# Substitutions in a nanobody modelled against QsdR

The target is QsdR, a TetR regulatory C-terminal domain-containing protein from Actinomycetota.

Target sequence: MPAAPRHTAATPHRDAAPASSGREAAFRLARRQFREGTRIEMQALANELGVSRMTLNRWVGSRDRLLGEVNWSLAKPTLDLCRRKAATSGIDAVAQTLEGFIATVLDAPFMRTFLRQEGEIALRILTTRSSELQHNFIAYVTDLLREELPDPPGGLPLEDLAYLVVRIAESFCYVDMITGGEPDATKVGAAIRRLLS

Starting nanobody, numbered sequentially along the chain: QVQLQESGGGLVQPGGSLRLSCAASGFTFSDYWMSWVRQAPGEGREWVSTIGRSGKLTYYADSVEGRFTIARDNVKNTLYLLMDSLKSDDTAVYYCARVRGALPDPEVDYWGQGTQVTVSS

The predicted pose of the binder on its target:
């Protein structure tokens, strides 16, 4: 019963929330702040929730893990929409899904803000083991490839092919941080078509 | 101050067409995703369509896909909804909405006053 507590009480509750309930509250607040373009500060988040930084950490883990979860919670439904919007099948469906997804990411104000504010830290969160986002994205694309390419180009297990598709998408999404080039979703679609042909 | 003013609603027969407009002022229009949301009598608000900042990214509810077209003119600061093949189920007040953020959950931070569309057989 932590809840710093919500204080009206005799001591009423602010839920001294079980970890799962506190985790959900922290996640929803972080997600809202992220979508508003606010840089997530763990101490400020803990203060708003009425808990210590240590309690927040117990609920959600590191900042990287929290932001990875927030990003995936926005990314997966967006991928689902792009997948349904793709009017084709096979290689074209995969390419259109990823192109549409990256185009959406590049146009989203909160993503533009996040990438600008965090720089290489965003790249760490989005593309490394510091969060679950990269794993979830590769798993998503593995399922997409399984559905759309029952006979994929040979030589690689499907998960490795999905990894390459994800890296292609990321390479043109974040190219400005990598080489200084301009991010370009159309190159994502073109490169994926070449890879999967 | 943010202002969104819809126009172009009216009474139309099933199968007919209408073009809704939304004049925007008080903010940098081209920096925001925009949406159309509708509300039929006695019902909650239903998302209709969303458009990205440049106008290249467009999304539609299943109920209007293929019949409605969202567009924007960033020079005139105007949002449009072109409605074709109208059905009685499309009868509603249509609201122009400014979106904070983007997909997947367009969060509206400002609404227009709405324009009535009535499709009667």
């Amino acid at each position: 019963m932590p809840a710093a507590p919500r204080h009206t009480a005799a001591t009423p509750h602010r839920d001294a929330a079980p970890a799962s309930s506190g985790r959900e509250a922290a996640f929803r607040l972080a997600r809202r702040q992220f979508r508003e373009g606010t840089r997530i500060e763990m101490q400020a988040l803990a203060n708003e929730l009425g808990v210590s930084r240590m309690t927040l950490n117990r609920w959600v883990g590191s900042r990287d893990r929290l932001l990875g979860e927030v990003n995936w919670s926005l990314a997966k439904p967006t991928l689902d929409l792009c997948r349904r919007k793709a009017a084709t099948s096979g290689i074209d469906a995969v390419a259109q899904t990823l192109e549409g997804f990256i185009a959406t990411v590049l146009d989203a104000p909160f993503m533009r803000t996040f990438l600008r504010q965090e720089g290489e830290i965003a790249l760490r969160i989005l593309t490394t083991r510091s969060s679950e986002l990269q794993h979830n994205f590769i798993a998503y694309v593995t399922d997409l490839l399984r559905e759309e390419l029952p006979d994929p180009p040979g030589g690689l297990p499907l998960e490795d092919l999905a990894y390459l598709v994800v890296r292609i998408a990321e390479s043109f999404c974040y190219v400005d941080m990598i080489t200084g080039g301009e991010p370009d979703a159309t190159k994502v679609g073109a490169a994926i078509r070449r890879l999967l042909s | 101050q943010v202002q969104l003013q819809e126009s172009g609603g009216g009474l139309v027969q099933p199968g007919g067409s209408l073009r809704l407009s939304c004049a925007a002022s008080g903010f940098t229009f081209s920096d925001y995703w925009m949406s159309w949301v509708r509300q039929a009598p006695g019902e909650g608000r239903e998302w209709v369509s969303t458009i990205g900042r440049s106008g290249k990214l467009t999304y539609y509810a299943d109920s209007v896909e293929g019949r409605f077209t969202i567009a924007r003119d960033n020079v005139k600061n105007t949002l449009y909804l072109l409605m074709d093949s109208l059905k009685s189920d499309d009868t509603a007040v249509y609201y122009c909405a400014r979106v904070r953020g983007a997909l997947p959950d367009p969060e509206v931070d400002y609404w227009g006053q709405g324009t009535q569309v009535t499709v009667s057989s």

All structures, and all judgments of whether a change strengthens, weakens or maintains binding, are computed rather than measured.

## Step 1: p.Asp105Gln

The binder change p.Asp105Gln is predicted to be unfavorable for binding. In the parent (the best design so far), this CDR3 aspartate forms a salt bridge with target Arg31 and a backbone hydrogen bond to target Arg35. Glutamine removes the charge, which may matter in this pose, but the variant cannot be placed reliably and is dropped.

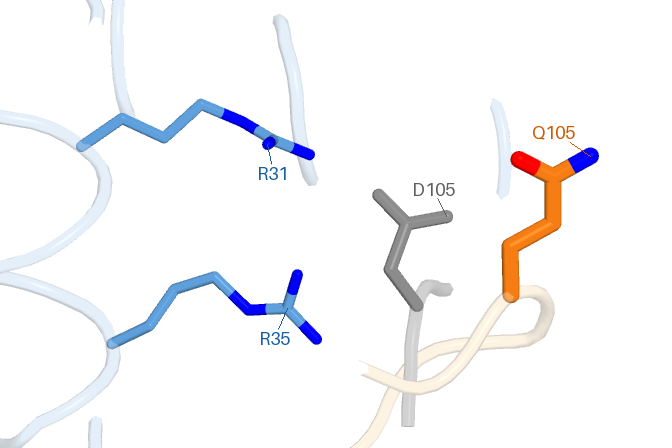
The p.Asp105Gln site with target Arg31 and Arg35, showing the old side chain in gray, the new one in orange and target residues in blue. Only one of the repeated predictions is pictured each time, with dashes for its possible hydrogen bonds; the description keeps to bonds found in a majority of the models.

## Step 2: p.Thr58Ala + p.Ala102Gly + p.Pro104Met

Upon p.Thr58Ala + p.Ala102Gly + p.Pro104Met, the complex is expected to form less readily. In the parent's CDR2, the Thr58 backbone hydrogen-bonds to target Lys85. In its CDR3, Ala102 rests on target Ala108 and Phe110, and Pro104 on target Leu74 and Pro77. The variant has no dependable pose, and no single change can be blamed. The parent stays.

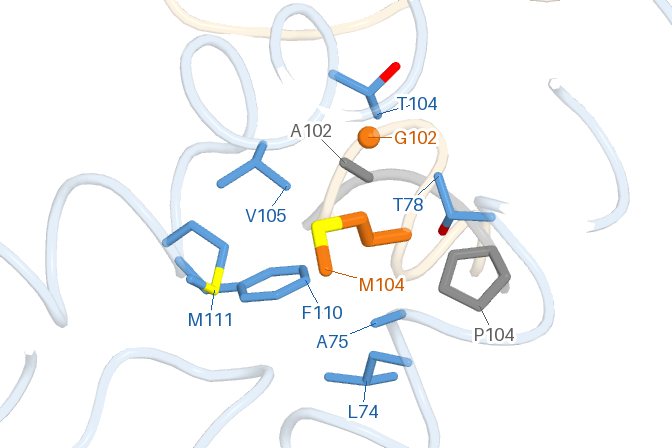
The p.Ala102Gly + p.Pro104Met sites near target Leu74, Thr78 and Phe110.

## Step 3: p.Leu57Tyr + p.Ala102Leu

In predicted binding, p.Leu57Tyr + p.Ala102Leu is a setback from the parent. Binder Leu57, in CDR2, lies against target Ala103, Thr104 and Asp107. Both changes add bulk at existing contacts, but the variant's placement is too uncertain to show whether either causes crowding. The pair is discarded.

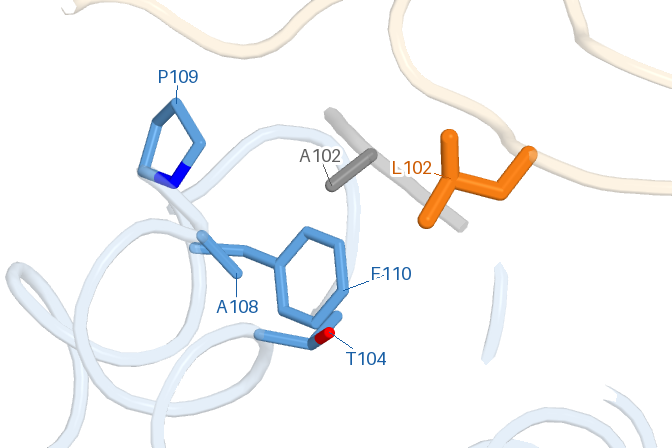
The p.Ala102Leu site, with the variant laid onto the parent's pose, near target Ala108, Pro109 and Phe110.

## Step 4: p.Gly101Arg

The p.Gly101Arg variant is predicted to bind less avidly than the parent. Binder Gly101, in CDR3, only grazes target Arg35, Pro109 and Phe110. A large cation may be unwelcome so near a target arginine, although no reliable pose supports this inference. The parent is kept.

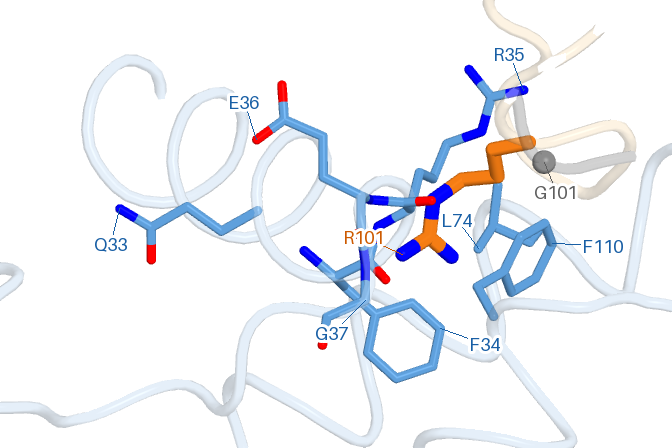
The p.Gly101Arg variant laid onto the parent's pose, near target Arg35, Glu36 and Phe110.

## Step 5: p.Val108Asp

The change p.Val108Asp is computed to be strongly favorable for binding. Valine at this CDR3 position makes no consistent contact, whereas aspartate lies against target Arg32 and forms a salt bridge with target Arg35. That pairing probably outweighs the nearby negative charge of target Glu36.

The pose also shifts. Binder Trp33 gains contact with target Ala108, binder Trp47 meets target Leu81, and the binder Tyr60 backbone hydrogen-bonds to target Arg84. Binder Ala102 leaves target Ala108, and binder Pro104 leaves target Leu74 and Pro77. This variant becomes the parent.

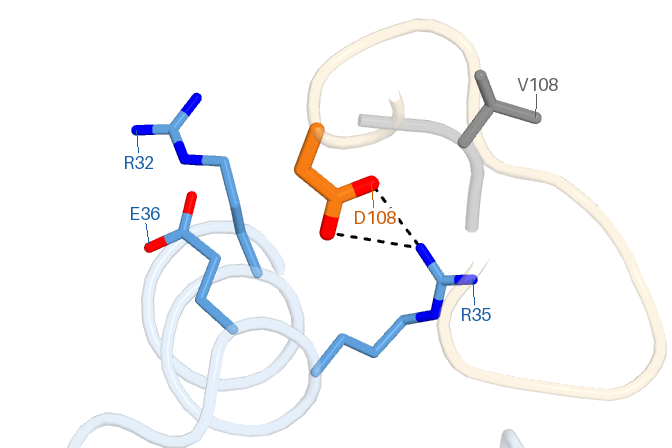
The p.Val108Asp site, with the old binder laid onto the new pose, beside target Arg32, Arg35 and Glu36.

## Step 6: p.Leu103Asp + p.Asp105Glu

With p.Leu103Asp + p.Asp105Glu, the complex is predicted to form less readily. Binder residue 103 trades packing on target Leu81 for contact with target Leu74 and a salt bridge to target Arg31. Binder Glu105 preserves the parent's bridges to target Arg31 and Arg35. The pose moves, however, and binder Tyr60 and Asp62 lose their hold on target Arg84. The added ion pair may not repay these losses, and the parent stands.

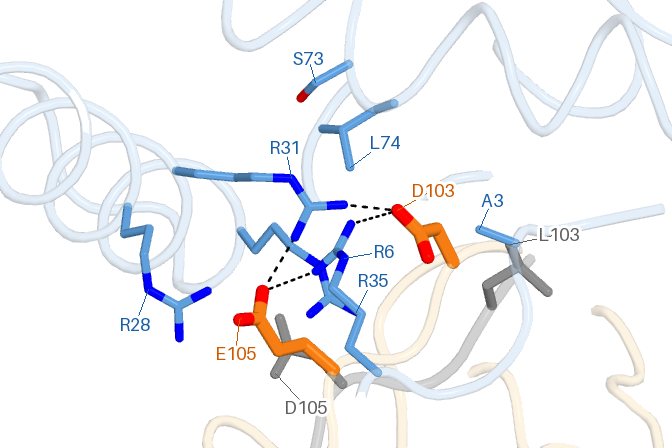
The p.Leu103Asp + p.Asp105Glu sites with target Arg31, Arg35 and Leu74.

## Step 7: p.Tyr59Thr + p.Glu107Asp

In modelled binding, p.Tyr59Thr + p.Glu107Asp falls far behind the parent. Binder Tyr59, in CDR2, leans on target Lys85 and hydrogen-bonds to target Thr104, while binder Glu107 hardly reaches target Arg32. Threonine may be too short to replace the tyrosine, but the changes are not separated and no trustworthy pose emerges. Neither is retained.

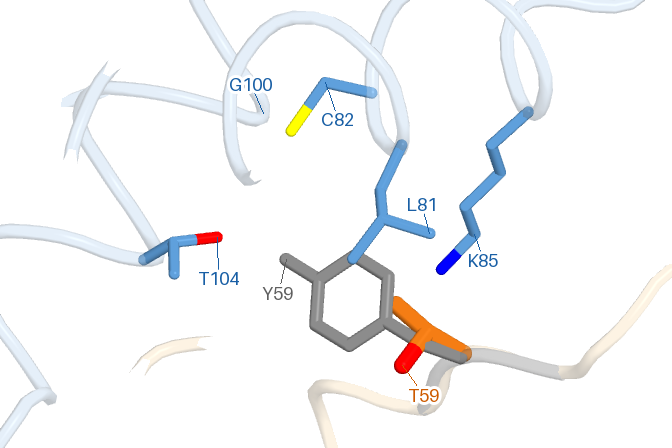
The p.Tyr59Thr site, with the variant laid onto the parent's pose, near target Leu81, Lys85 and Thr104.

## Step 8: p.Arg100Tyr + p.Ala102Leu

The p.Arg100Tyr + p.Ala102Leu variant is expected to bind more avidly than the parent. Binder Tyr100 still lies against target Arg35 and Glu36, though without arginine's hydrogen bond to the target Arg35 backbone. Binder Leu102 packs against target Thr78 and Leu81, which alanine only brushed. Better hydrophobic burial and less positive charge near target Arg35 may both help, despite some lost contact with target Arg84. Both changes are carried forward.

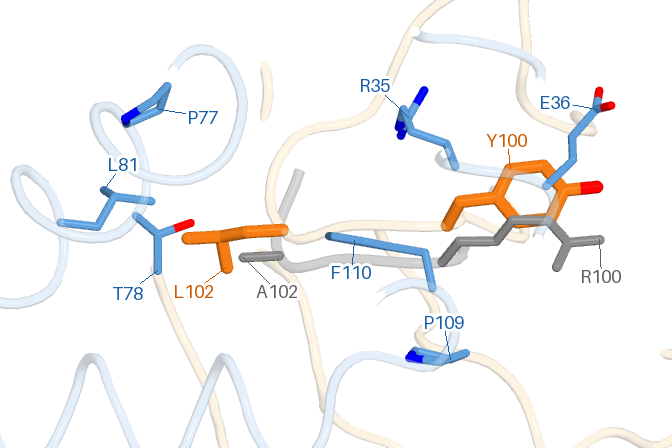
The p.Arg100Tyr + p.Ala102Leu sites with target Arg35, Glu36, Thr78 and Leu81.

## Step 9: p.Leu102Ala + p.Leu103Ile + p.Asp109Glu

The combination p.Leu102Ala + p.Leu103Ile + p.Asp109Glu is predicted to be neutral for binding. In the binder, Ala102 largely withdraws from target Thr78 and Leu81, Ile103 settles onto target Leu81, and Glu109 lacks aspartate's salt bridge to target Arg35. Gains and losses may cancel. The parent is unchanged.

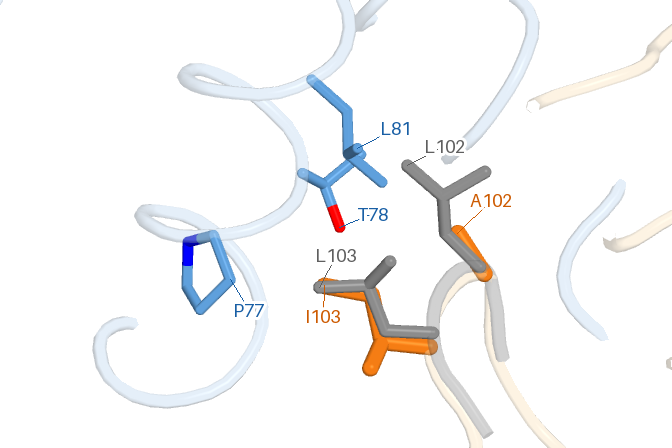
The p.Leu102Ala + p.Leu103Ile sites with target Pro77, Thr78 and Leu81.

## Step 10: p.Tyr100Asn + p.Asp105Gln

Upon p.Tyr100Asn + p.Asp105Gln, the modelled complex forms about as readily as before. In a shifted pose, both new residues touch target Arg35, but binder residue 100 leaves target Glu36 and binder residue 105 loses its salt bridges to target Arg31 and Arg35. The contacts do not explain why this is tolerated. The parent remains.

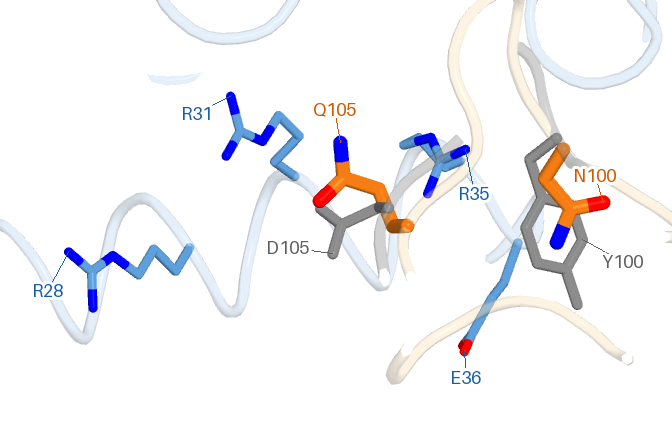
The p.Tyr100Asn + p.Asp105Gln sites with target Arg31, Arg35 and Glu36.

## Step 11: p.Gly101Asp + p.Leu103Phe + p.Asp109Glu

In predicted binding, p.Gly101Asp + p.Leu103Phe + p.Asp109Glu improves on the parent. Binder Asp101 pairs with target Arg35 and contacts target Phe110. Binder Phe103 covers target Pro77 and Leu81, which leucine only skimmed, and its backbone hydrogen-bonds to target Arg35. Binder Glu109 keeps a bridge to that arginine, while binder Asp105 loses its own. A hydrogen bond also appears between the backbones of binder Tyr100 and target Phe110. The new acid and the broader ring may each contribute, and all three changes enter the parent.

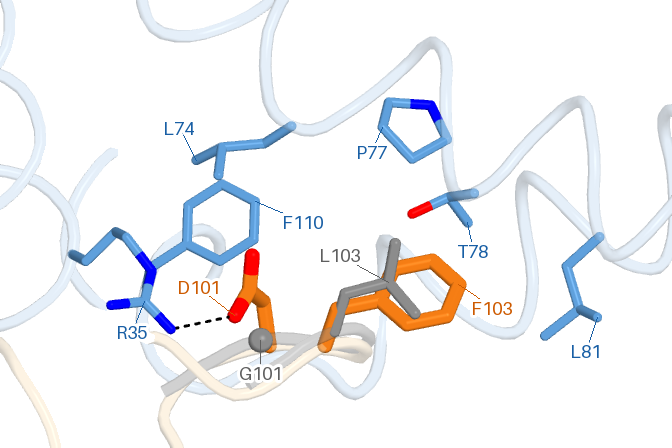
The p.Gly101Asp + p.Leu103Phe sites with target Arg35, Pro77, Leu81 and Phe110.

## Step 12: p.Trp33Arg + p.Tyr59Ser

The p.Trp33Arg + p.Tyr59Ser variant is predicted to bind far less avidly than the parent. Binder Trp33, in CDR1, spans target Thr104, Asp107, Ala108 and Pro109, hydrogen-bonding to that aspartate's side chain and backbone. Binder Tyr59 contacts target Leu81 and Thr104. Removing both rings probably strips away much of this packing, though the variant has no reliable pose. It is dropped.

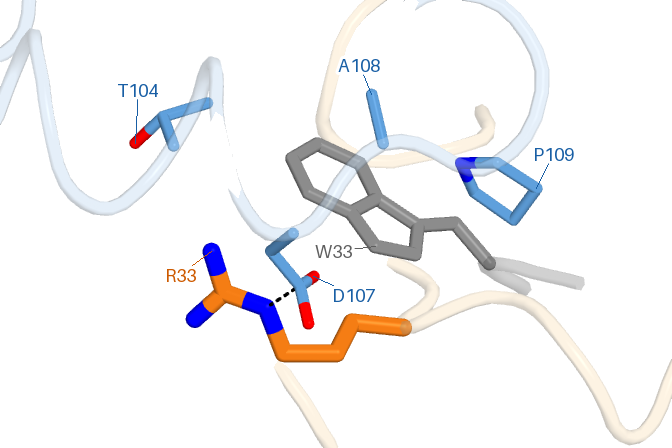
The p.Trp33Arg site with target Thr104, Asp107, Ala108 and Pro109.

## Step 13: p.Phe103Thr + p.Glu109Asp

The pair p.Phe103Thr + p.Glu109Asp is computed to be unfavorable for binding. Binder Thr103 gives up the packing on target Pro77 and Leu81, and the backbone bond from binder Tyr100 to target Phe110 disappears. Either acid at binder position 109 pairs with target Arg35 here, so the missing ring is the likelier cause. The parent stays.

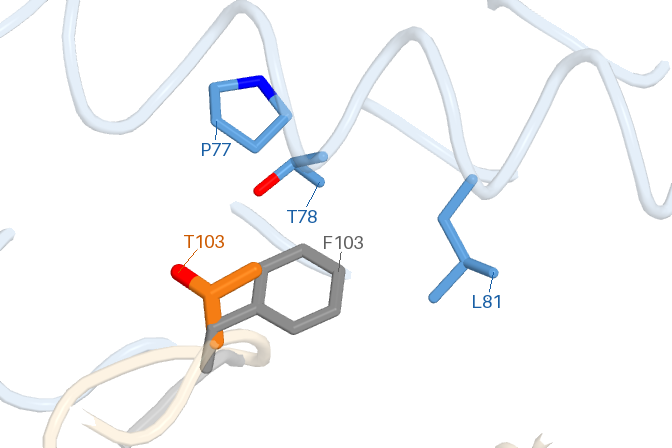
The p.Phe103Thr site with target Pro77, Thr78 and Leu81.

## Step 14: p.Tyr100Arg

Upon the reversion p.Tyr100Arg, the complex is expected to form less readily. Arginine still contacts target Arg35 and Glu36, but the backbone hydrogen bond to target Phe110 is lost. Tyrosine may position the loop better and avoid repulsion from target Arg35, and it is retained.

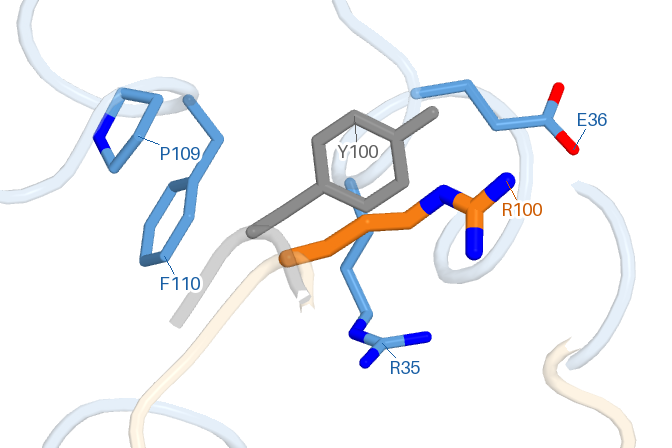
The p.Tyr100Arg site with target Arg35, Glu36 and Phe110.

## Step 15: p.Tyr59Arg + p.Asp105Glu + p.Glu107Asp

In computed binding, p.Tyr59Arg + p.Asp105Glu + p.Glu107Asp loses ground to the parent. Binder Arg59 touches target Leu81 and hydrogen-bonds to target Thr104 and the target Gly100 backbone, but no longer packs against that threonine. Binder Glu105 adds a bridge to target Arg35, and binder Asp107 remains peripheral. Elsewhere, binder Leu57 moves from target Asp107 to Thr104, and binder Tyr100 loses its bond to target Phe110. The extra polar contacts apparently fail to compensate, and the parent stands.

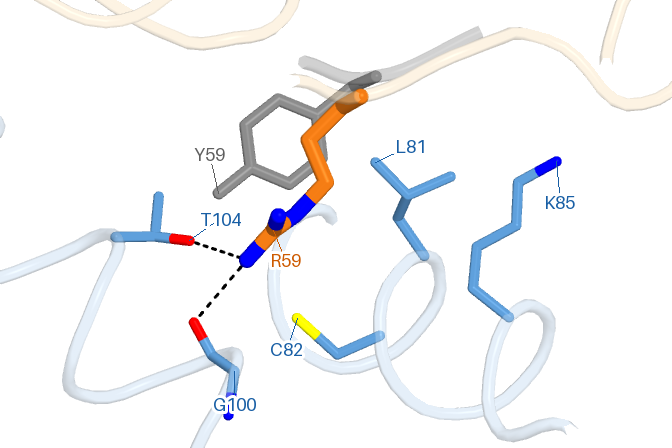
The p.Tyr59Arg site with target Leu81, Gly100 and Thr104.

## Step 16: p.Trp33His + p.Tyr59Gln

The p.Trp33His + p.Tyr59Gln variant is expected to bind much less avidly than the parent. Both replacements can form hydrogen bonds, but probably offer too little surface to cover target Leu81, Thr104 and Asp107 to Pro109 as the larger rings do. The variant cannot be positioned with confidence and is set aside.

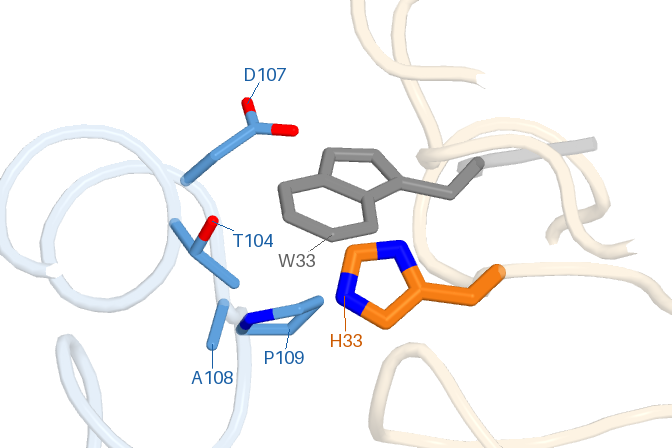
The p.Trp33His site with target Thr104, Asp107, Ala108 and Pro109.

## Step 17: p.Leu102Pro + p.Asp105Leu

The pair p.Leu102Pro + p.Asp105Leu is predicted to be unfavorable for binding. Binder Pro102 keeps contact with target Thr78 and Leu81 and adds target Thr104. Binder Leu105 lies against target Arg31 and Arg35 without a salt bridge. As the pose shifts, contacts with target Arg84 return, but binder Trp33 leaves target Ala108 and Pro109, and binder Arg53 trades packing on target Arg112 for Pro109. A stiffer loop or the lost charge could be responsible. The parent is kept.

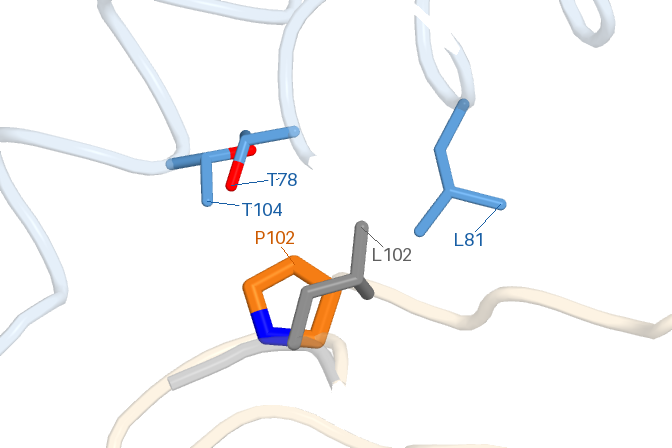
The p.Leu102Pro site, with the old binder laid onto the new pose, near target Thr78, Leu81 and Thr104.

## Step 18: p.Tyr59Asn

Upon p.Tyr59Asn, the complex is predicted to form far less readily. Asparagine still touches target Leu81 and gains a hydrogen bond to target Lys85, but loses both packing and hydrogen bonding with target Thr104. This isolated change suggests that tyrosine's reach and aromatic surface matter greatly. Tyrosine stays.

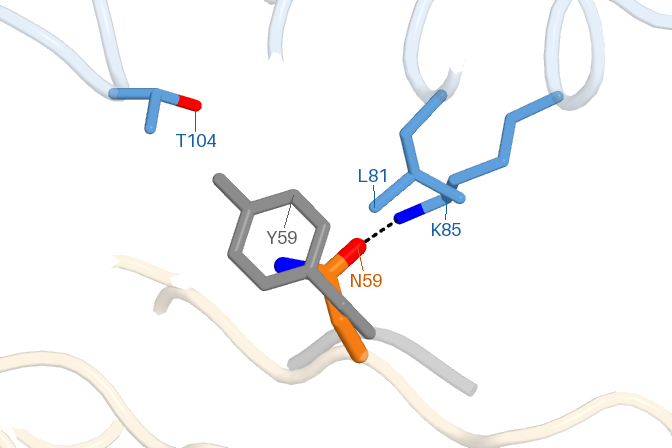
The p.Tyr59Asn site with target Leu81, Lys85 and Thr104.

## The resulting design and the target's preferences

The best design comes from step 11 and is predicted to bind far better than the start, with a confidently modelled interface. It carries p.Arg100Tyr + p.Gly101Asp + p.Ala102Leu + p.Leu103Phe + p.Val108Asp + p.Asp109Glu.

Final sequence: QVQLQESGGGLVQPGGSLRLSCAASGFTFSDYWMSWVRQAPGEGREWVSTIGRSGKLTYYADSVEGRFTIARDNVKNTLYLLMDSLKSDDTAVYYCARVYDLFPDPEDEYWGQGTQVTVSS

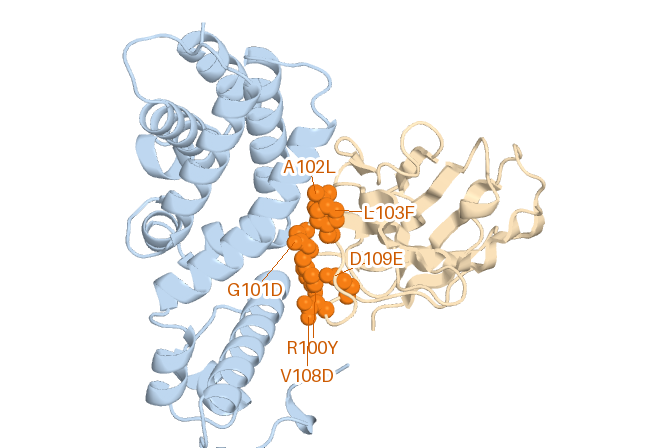
The whole final complex, with the target pale blue, the binder pale orange and side chains that differ from the start as orange spheres.

The predictions favor an acidic CDR3 facing the target's helical Arg31, Arg32 and Arg35. Binder Asp108 gives a large gain by itself and shares target Arg35 with binder Asp101 and Glu109. Binder Asp105 pairs with target Arg31, though its value depends on context. The models also prefer hydrophobic side chains at binder positions 102 and 103, here leucine and phenylalanine, over target Pro77, Thr78 and Leu81, although that evidence comes from combined changes. At binder position 100, tyrosine is preferred to arginine.

Around target Thr104 and Asp107, the predictions favor keeping the binder's large, hydrogen-bonding aromatics: Tyr59, and probably Trp33, which is only ever changed alongside it. Binder Arg53 and Asp62 supply salt bridges to target Asp107 and Arg84, respectively, but are untested. The results argue against small polar replacements for the rings at binder positions 33, 59 and 103, against arginine at binder positions 100 and 101, and against adding salt bridges at the expense of packing.